# A nanobody interface on a putative pterin-4-alpha-carbinolamine dehydratase

The surface covered by this nanobody is mostly helical, with a loop near the target's N-terminus alongside. Here the target, a putative pterin-4-alpha-carbinolamine dehydratase, presents a run of glutamates, several lysines and a small nonpolar patch.

Target sequence: MMSLTEKKCVPCEGGVPTIQGQEIENYTCQLKSKWTVVEEKLLRREFTFPDFVTALAFVNKVGAIAEEEGHHPDLHLSYGKVVVELWTHAIQGLSENDFIVAAKIDALGF

Starting nanobody: QVQLVESGGGLVQAGGSLRLSCAASGLTVSDYSMAWFRRAPGKEREFVAAITVYTGYIYYADSVKGRFTISRDHAKNTVSLQMNSLRPEDTAVYYCAAALYLTLLGDGGRLYGVYWGQGTRVTVSA

This is the structural model for those sequences.
């Protein structure tokens, strides 16, 4: 079985069921513990930095991963802080892509 | 200052092989998405191959798939393009690029935060 970081995002079709319940736990056990699942609809993690330029550099690295995967988070940048939110619009909830991108963000080592 | 210097171009007969190299200074190739583009006489620059910075995905233009191989050498701080089974249609100036973002849409990539090399000429005779 491939780890999340070994998987590639694929386009998610509307009408496909969201990841819910126990299945969420099967994915989150592969992520850093600071990821929060909000209402079984999205993943959220806050990252803190000493200043704006280091936070912006992190945003740019996350942006590169998002472009490479074709699956994009919501990013909230402020001085010394980035909030990353992952969810899949086509299904209005969580898909495997959200966990794949979260795992690859974890691999940046922040 | 950042420099990308291509080498390994030349004249080769159809069916032959060449290996292009791109030496980087002022940047580390493992921190960028690296790509090769080419421009044939009278044509626009076109995408050839890329390797992405964080995911390590490798992409090739359909016209070169199976014949060309992109690779990185972290110790030498280089990216290479092995070109086998060359055809006259491969005749072009080949450019190395280093980008913060590389997005492949349609027949070419969109590059962001890009450094370009000066190019190396490849001529494939019939």
């Amino acid at each position: 079985m491939m780890s999340l970081t070994e998987k590639k995002c694929v386009p998610c079709e509307g009408g496909v069921p969201t990841i819910q319940g126990q299945e969420i736990e099967n994915y989150t056990c592969q992520l850093k513990s600071k990821w929060t699942v909000v209402e079984e609809k999205l993943l959220r993690r806050e990252f803190t930095f000493p200043d704006f330029v280091t936070a912006l550099a992190f945003v740019n690295k996350v942006g590169a991963i998002a472009e490479e995967e074709g699956h994009h988070p919501d990013l909230h940048l402020s001085y010394g802080k980035v909030v990353v939110e992952l969810w899949t619009h086509a299904i209005q909830g969580l898909s495997e892509n959200d966990f794949i991108v979260a795992a690859k963000i974890d691999a940046l080592g922040f | 200052q950042v420099q990308l210097v291509e080498s390994g171009g030349g004249l080769v007969q159809a069916g032959g092989s060449l290996r292009l190299s791109c030496a980087a200074s002022g940047l580390t190739v493992s921190d960028y998405s690296m790509a090769w583009f080419r421009r044939a006489p009278g044509k626009e620059r076109e995408f050839v191959a890329a390797i992405t910075v964080y995911t390590g995905y490798i992409y090739y233009a359909d016209s070169v798939k199976g014949r060309f191989t992109i690779s990185r050498d972290h110790a030498k701080n280089t990216v290479s393009l092995q070109m086998n089974s060359l055809r006259p249609e491969d005749t072009a100036v080949y450019y190395c690029a280093a980008a913060l973002y590389l997005t492949l849409l349609g027949d070419g990539g969109r590059l962001y935060g890009v450094y370009w090399g000066q190019g190396t000429r490849v001529t494939v005779s019939a």

Numbering is sequential along each chain, without an antibody scheme. All structures and outcomes are computational predictions, and none has been confirmed by experiment. Each step is compared with the working design, the best variant so far.

## CDR2 and the target's charged residues

Q: What does Y57R in the binder's CDR2 do?

A: Predicted binding is sharply reduced, so Y57 stays. The tyrosine lies against target K8 and E69 and hydrogen-bonds to E69, K104 and the K7 backbone. The arginine variant cannot be placed reliably, perhaps because a positive charge suits those lysines poorly.

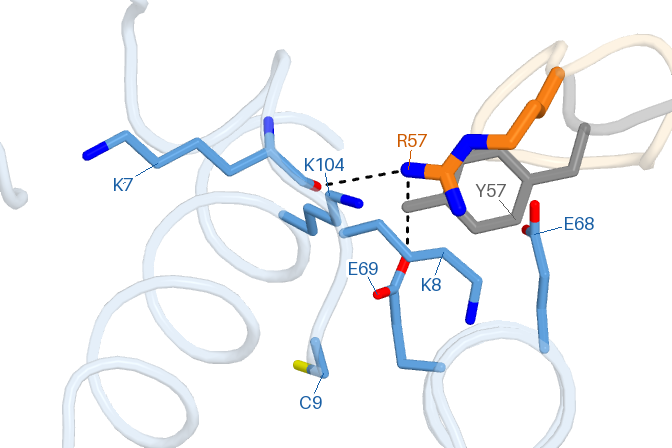
Y57R beside target K7, K8, E69 and K104, with the old side chain gray, the new one orange and target residues blue. Dashes in these pictures mark polar contacts in a single prediction; the text counts only contacts that most of the models share.

Q: How does V53A, in the same loop, fare?

A: The modelled interface improves, and A53 enters the working design. Valine only grazes target E68, whereas alanine hydrogen-bonds to it through the backbone. A smaller side chain probably lets the loop settle closer.

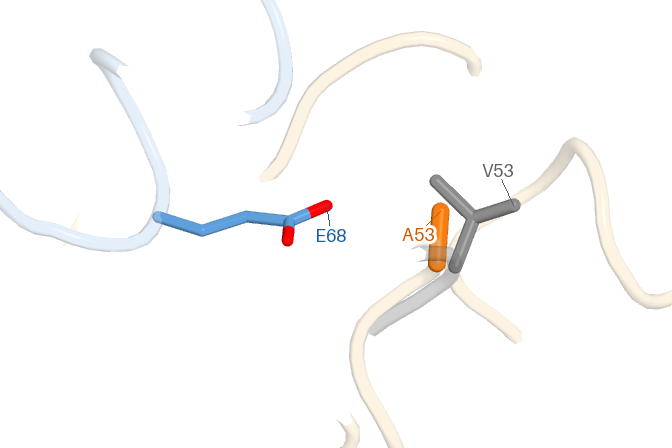
V53A beside target E68.

Q: With A53 in place, what does Y57R do?

A: It is predicted to diminish binding and is dropped. Arginine forms a salt bridge with target E69 and bonds to the E68 backbone, but sits near the positive K8 and K104. Tyrosine's hydrogen bonds disappear, as does the bond from binder Y59 to target K8. These costs seem to outweigh the new ion pair.

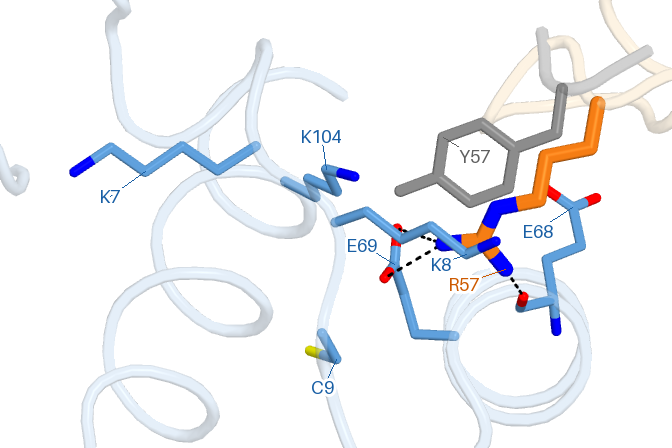
Y57R among target K8, E68, E69 and K104.

Q: What follows from A53K?

A: The modelled interface deteriorates greatly, and alanine remains. Its backbone bond to target E68 gives way to an uncertain binding arrangement. Lysine could in principle pair with glutamate, but there is probably too little room here.

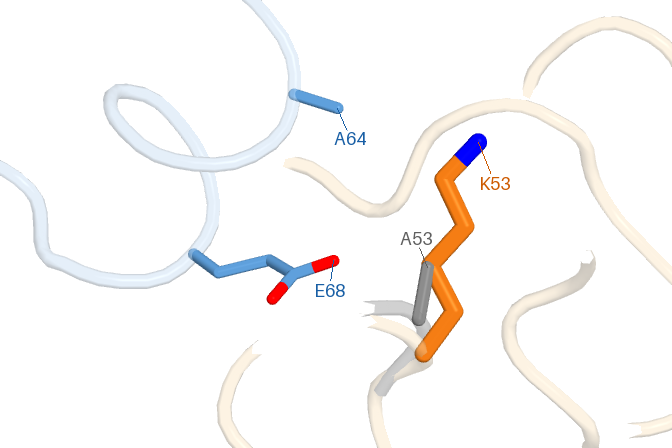
A53K near target A64 and E68.

Q: What if A53L and Y57K come together?

A: Predicted binding is greatly reduced, and neither is kept. No dependable placement emerges. Leucine may crowd target E68, and lysine may repel target K8 and K104, but this step cannot separate their effects.

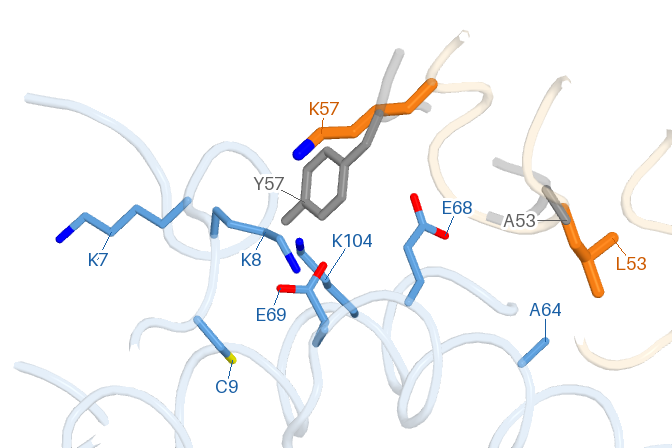
A53L and Y57K with target K8, A64, E68, E69 and K104.

Q: How does the binder respond to T55V?

A: This change is predicted to diminish binding severely, so T55 stays. Threonine rests against target E68 and E69, bonding to E68 through both backbone and side chain. Valine is similarly shaped yet leaves the complex poorly defined, suggesting that the hydroxyl matters.

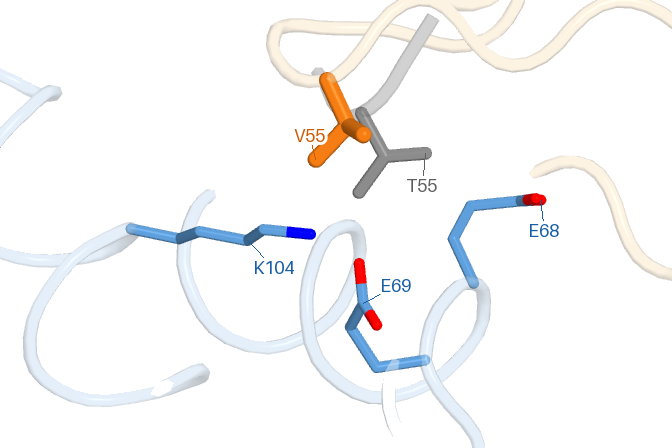
T55V near target E68, E69 and K104.

Q: What does Y57K do alone?

A: The modelled interface deteriorates sharply, and Y57 is retained. Even without A53L, this change leaves no reliable binding arrangement. Lysine probably cannot replace the ring against target K8 or the hydrogen bond to target K104.

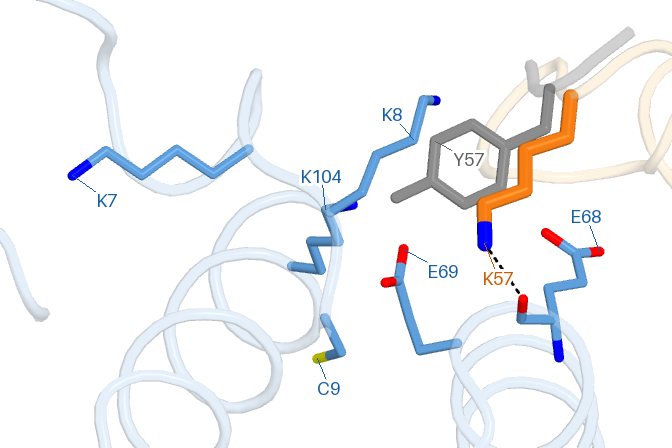
Y57K beside target K7, K8, E69 and K104.

Q: What is the effect of T52V in CDR2?

A: Predicted binding is much reduced, and the change is discarded. Threonine leans against target E68, while the valine variant has no clear placement. T52 shows no hydrogen bond to the target, so the contacts do not explain a loss this large.

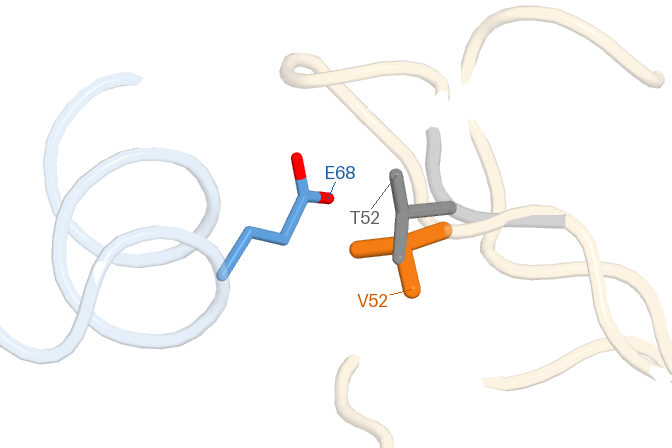
T52V near target E68, with the variant laid onto the earlier design's pose.

Q: How does Y54R, also in CDR2, fare?

A: The modelled interface deteriorates severely, so Y54 stays. Tyrosine covers target K61, A64, I65, E68 and L108, and its backbone bonds to E68. With arginine, the binder's position is uncertain. A largely nonpolar patch edged by lysine plausibly prefers a ring to a positive charge.

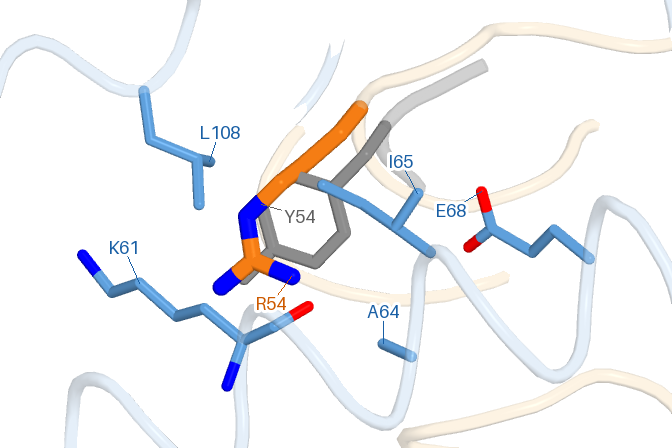
Y54R overlaid on the earlier design's pose, with target K61, A64, I65, E68 and L108.

## CDR3 and its neighbouring loops

Q: What does L104R in the binder's CDR3 do?

A: It is predicted to boost binding greatly and joins the working design. Leucine only brushes target E67 and E68. Arginine forms a salt bridge with target E69, bonds to the C9 and E69 backbones, and lies along K8, E68 and E69, while its own backbone bonds to that of E67.

These gains apparently outweigh the like charge of target K8 and the contacts lost elsewhere: binder Y54 no longer rests on target E68, and binder Y59 and Y101 lose their hydrogen bonds to target K8 and N60, respectively.

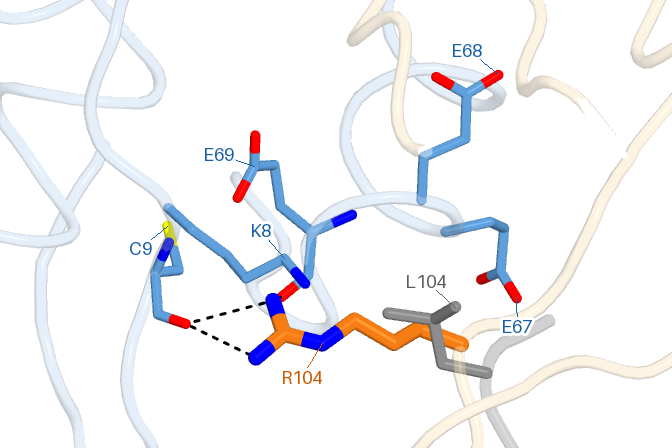
Binder L104R among target K8, C9, E67, E68 and E69.

Q: What happens with L102D nearby?

A: Predicted binding is reduced, so L102 remains. Leucine lightly touches target E67 and E68, and aspartate makes a backbone-to-backbone bond with E68. However, binder T103 and R104 lose their hydrogen bonds to target E67, and R104 loses its salt bridge. Negative charge beside the glutamates may displace the loop.

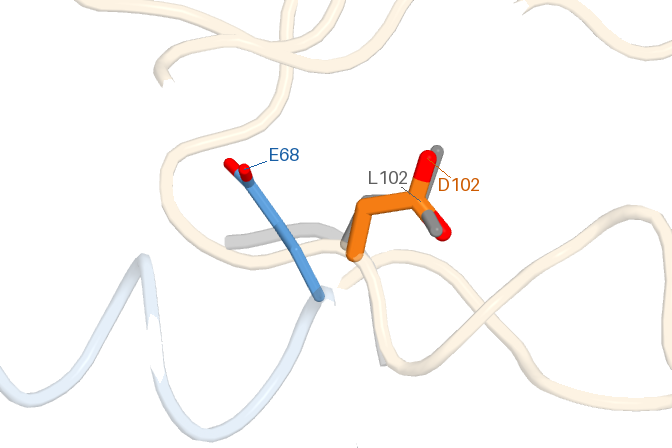
L102D beside target E68.

Q: Back in CDR2, how does T55N fare?

A: The modelled interface deteriorates greatly, and threonine is kept. Asparagine preserves the hydrogen bonds to target E68, adds one to E69 and trades packing against E68 for K104. Binder T52 also gains a bond to target E68. These contacts do not explain the decline, though threonine's compact shape may matter alongside its hydroxyl.

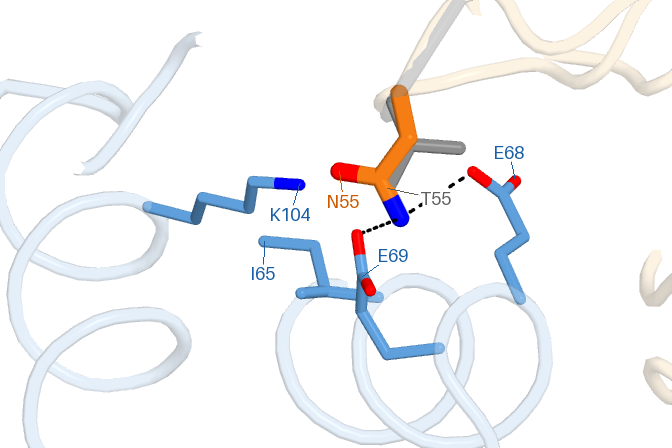
T55N with target I65, E68, E69 and K104.

Q: What comes of Y101N in CDR3?

A: Predicted binding is sharply reduced, so Y101 stays. Its ring lies over target G63 and A64, whereas the asparagine variant finds no trustworthy placement. Such small residues leave a flat helix face, which a broad ring probably covers better.

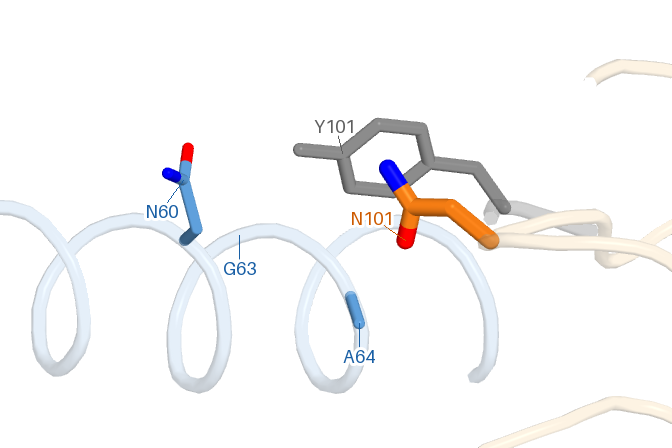
Y101N near target N60, G63 and A64.

## Around target E67 and E68

Q: What does S33K in CDR1 do?

A: It is predicted to diminish binding greatly and is set aside. Serine makes only glancing contact with target E68, and lysine leaves the complex unresolved. The long side chain may crowd neighbouring loops despite its complementary charge.

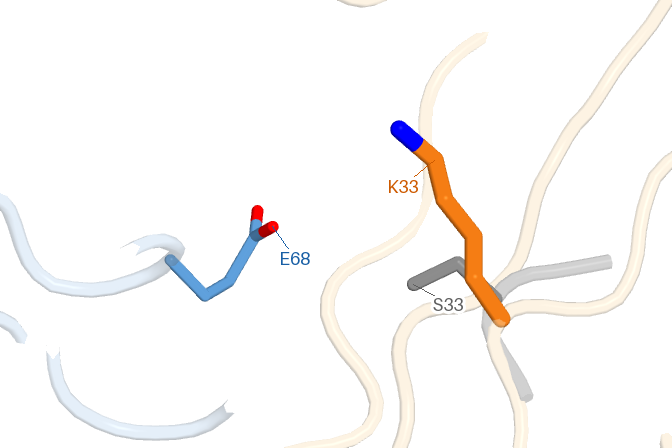
S33K near target E68.

Q: How does A53S affect the interface?

A: The modelled interface deteriorates, so A53 is retained. Serine keeps the backbone bond to target E68 and adds a side-chain bond, but binder R104 loses its salt bridge with target E69. Even a small addition here may shift the fit elsewhere.

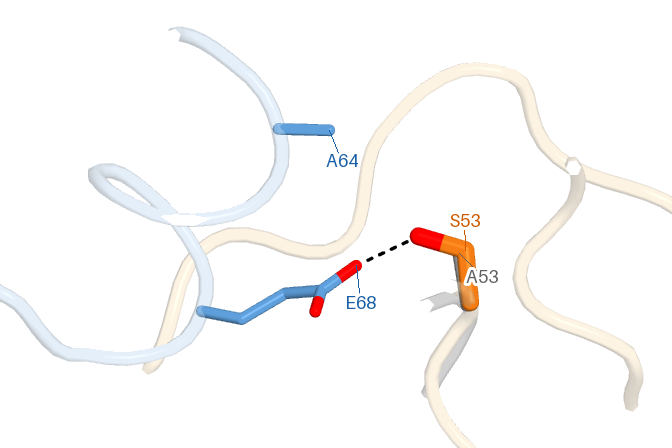
A53S beside target A64 and E68.

Q: What happens when T52A in CDR2 accompanies G109I in CDR3?

A: Predicted binding is improved, and both enter the working design. Alanine touches target E68 as threonine does, and binder position 109 has no consistent target contact before or after. Binder R104 loses its packing against target E68 and E69. The contacts do not explain the gain, and neither change can be credited alone.

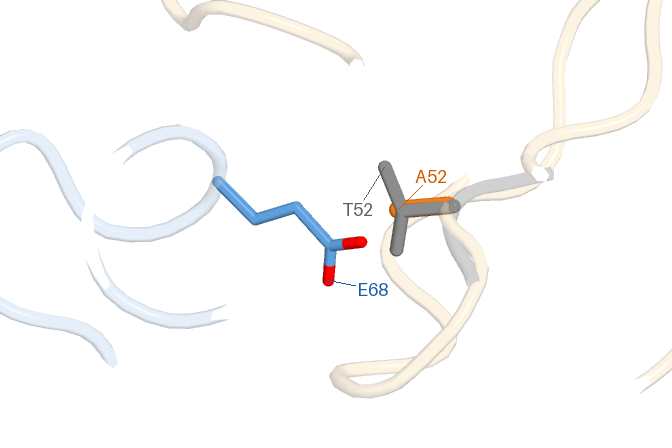
T52A beside target E68.

Q: What about S33G together with Y57L?

A: The modelled interface deteriorates sharply, and neither is carried forward. Glycine loses serine's faint contact with target E68. Leucine still touches target K8 but lacks tyrosine's bonds to K7, E69 and K104. That loss is a plausible cause, although S33G may contribute.

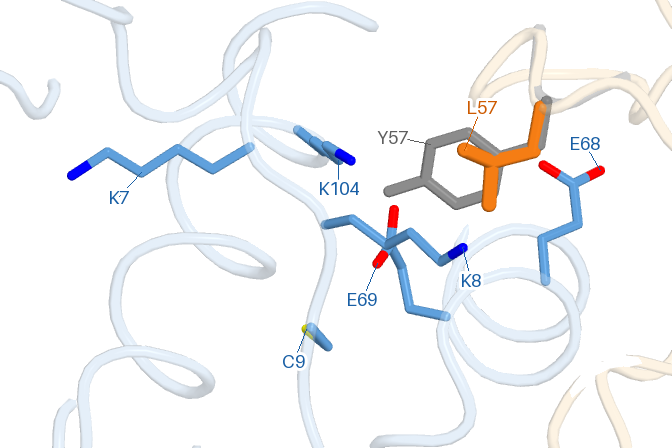
Y57L among target K7, K8, E69 and K104.

Q: What is the effect of T103W in CDR3?

A: It is predicted to diminish binding severely, so T103 stays. Tryptophan rests against target E67 without threonine's hydrogen bond. Binder Y57 and L102 lose their bonds to the target K7 and E68 backbones, and binder R104 comes away from target K8. The bulky ring probably disturbs the wider fit.

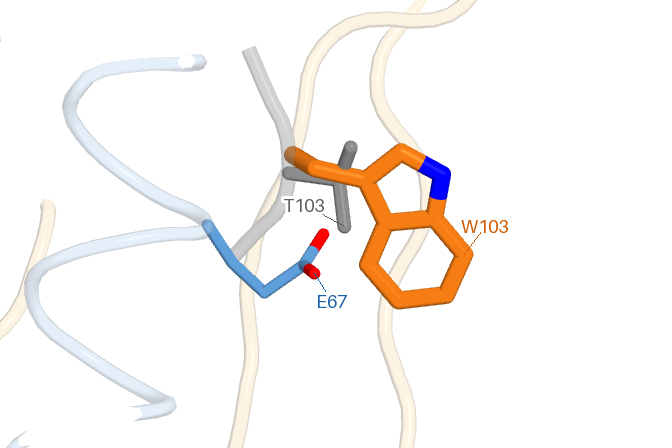
T103W beside target E67.

## The whole interface

The best design overall carries T52A, V53A, L104R and G109I. Its predicted binding is greatly improved over the start, and its interface is modelled with confidence.

Final nanobody: QVQLVESGGGLVQAGGSLRLSCAASGLTVSDYSMAWFRRAPGKEREFVAAIAAYTGYIYYADSVKGRFTISRDHAKNTVSLQMNSLRPEDTAVYYCAAALYLTRLGDGIRLYGVYWGQGTRVTVSA

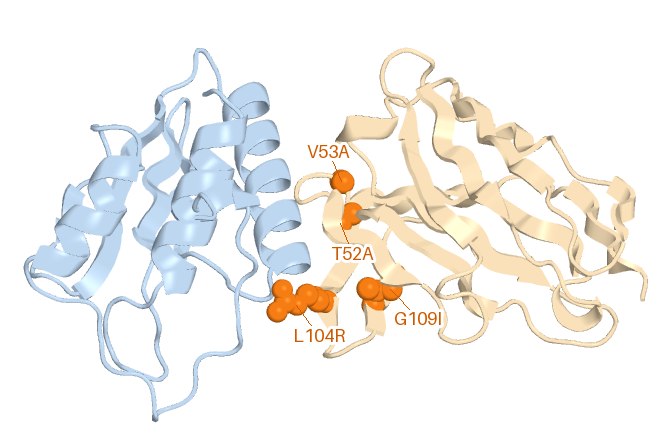
The final complex, with the target pale blue, the binder pale orange and side chains that differ from the start as orange spheres.

The predictions favor a CDR2 that holds target E68 through the backbone of binder residues 53 to 55, with a small alanine at 53 and threonine at 55. They favor aromatic rings at binder Y54 and Y101 over the target's nonpolar helical surface, and a ring with a hydroxyl at binder Y57, between target K8, E69 and K104. In CDR3, they favor a compact T103 bonding to target E67 and a long, positive R104 reaching target E69. Binder A52 and I109 are supported only as a pair.

The predictions argue against positive charge at binder positions 33, 53, 54 and 57, aspartate at 102, valine at 52, and bulk at 53 or 103. Extra hydrogen bonds alone do not ensure better predicted binding, and a complementary charge appears to help only where the side chain has room to reach its partner.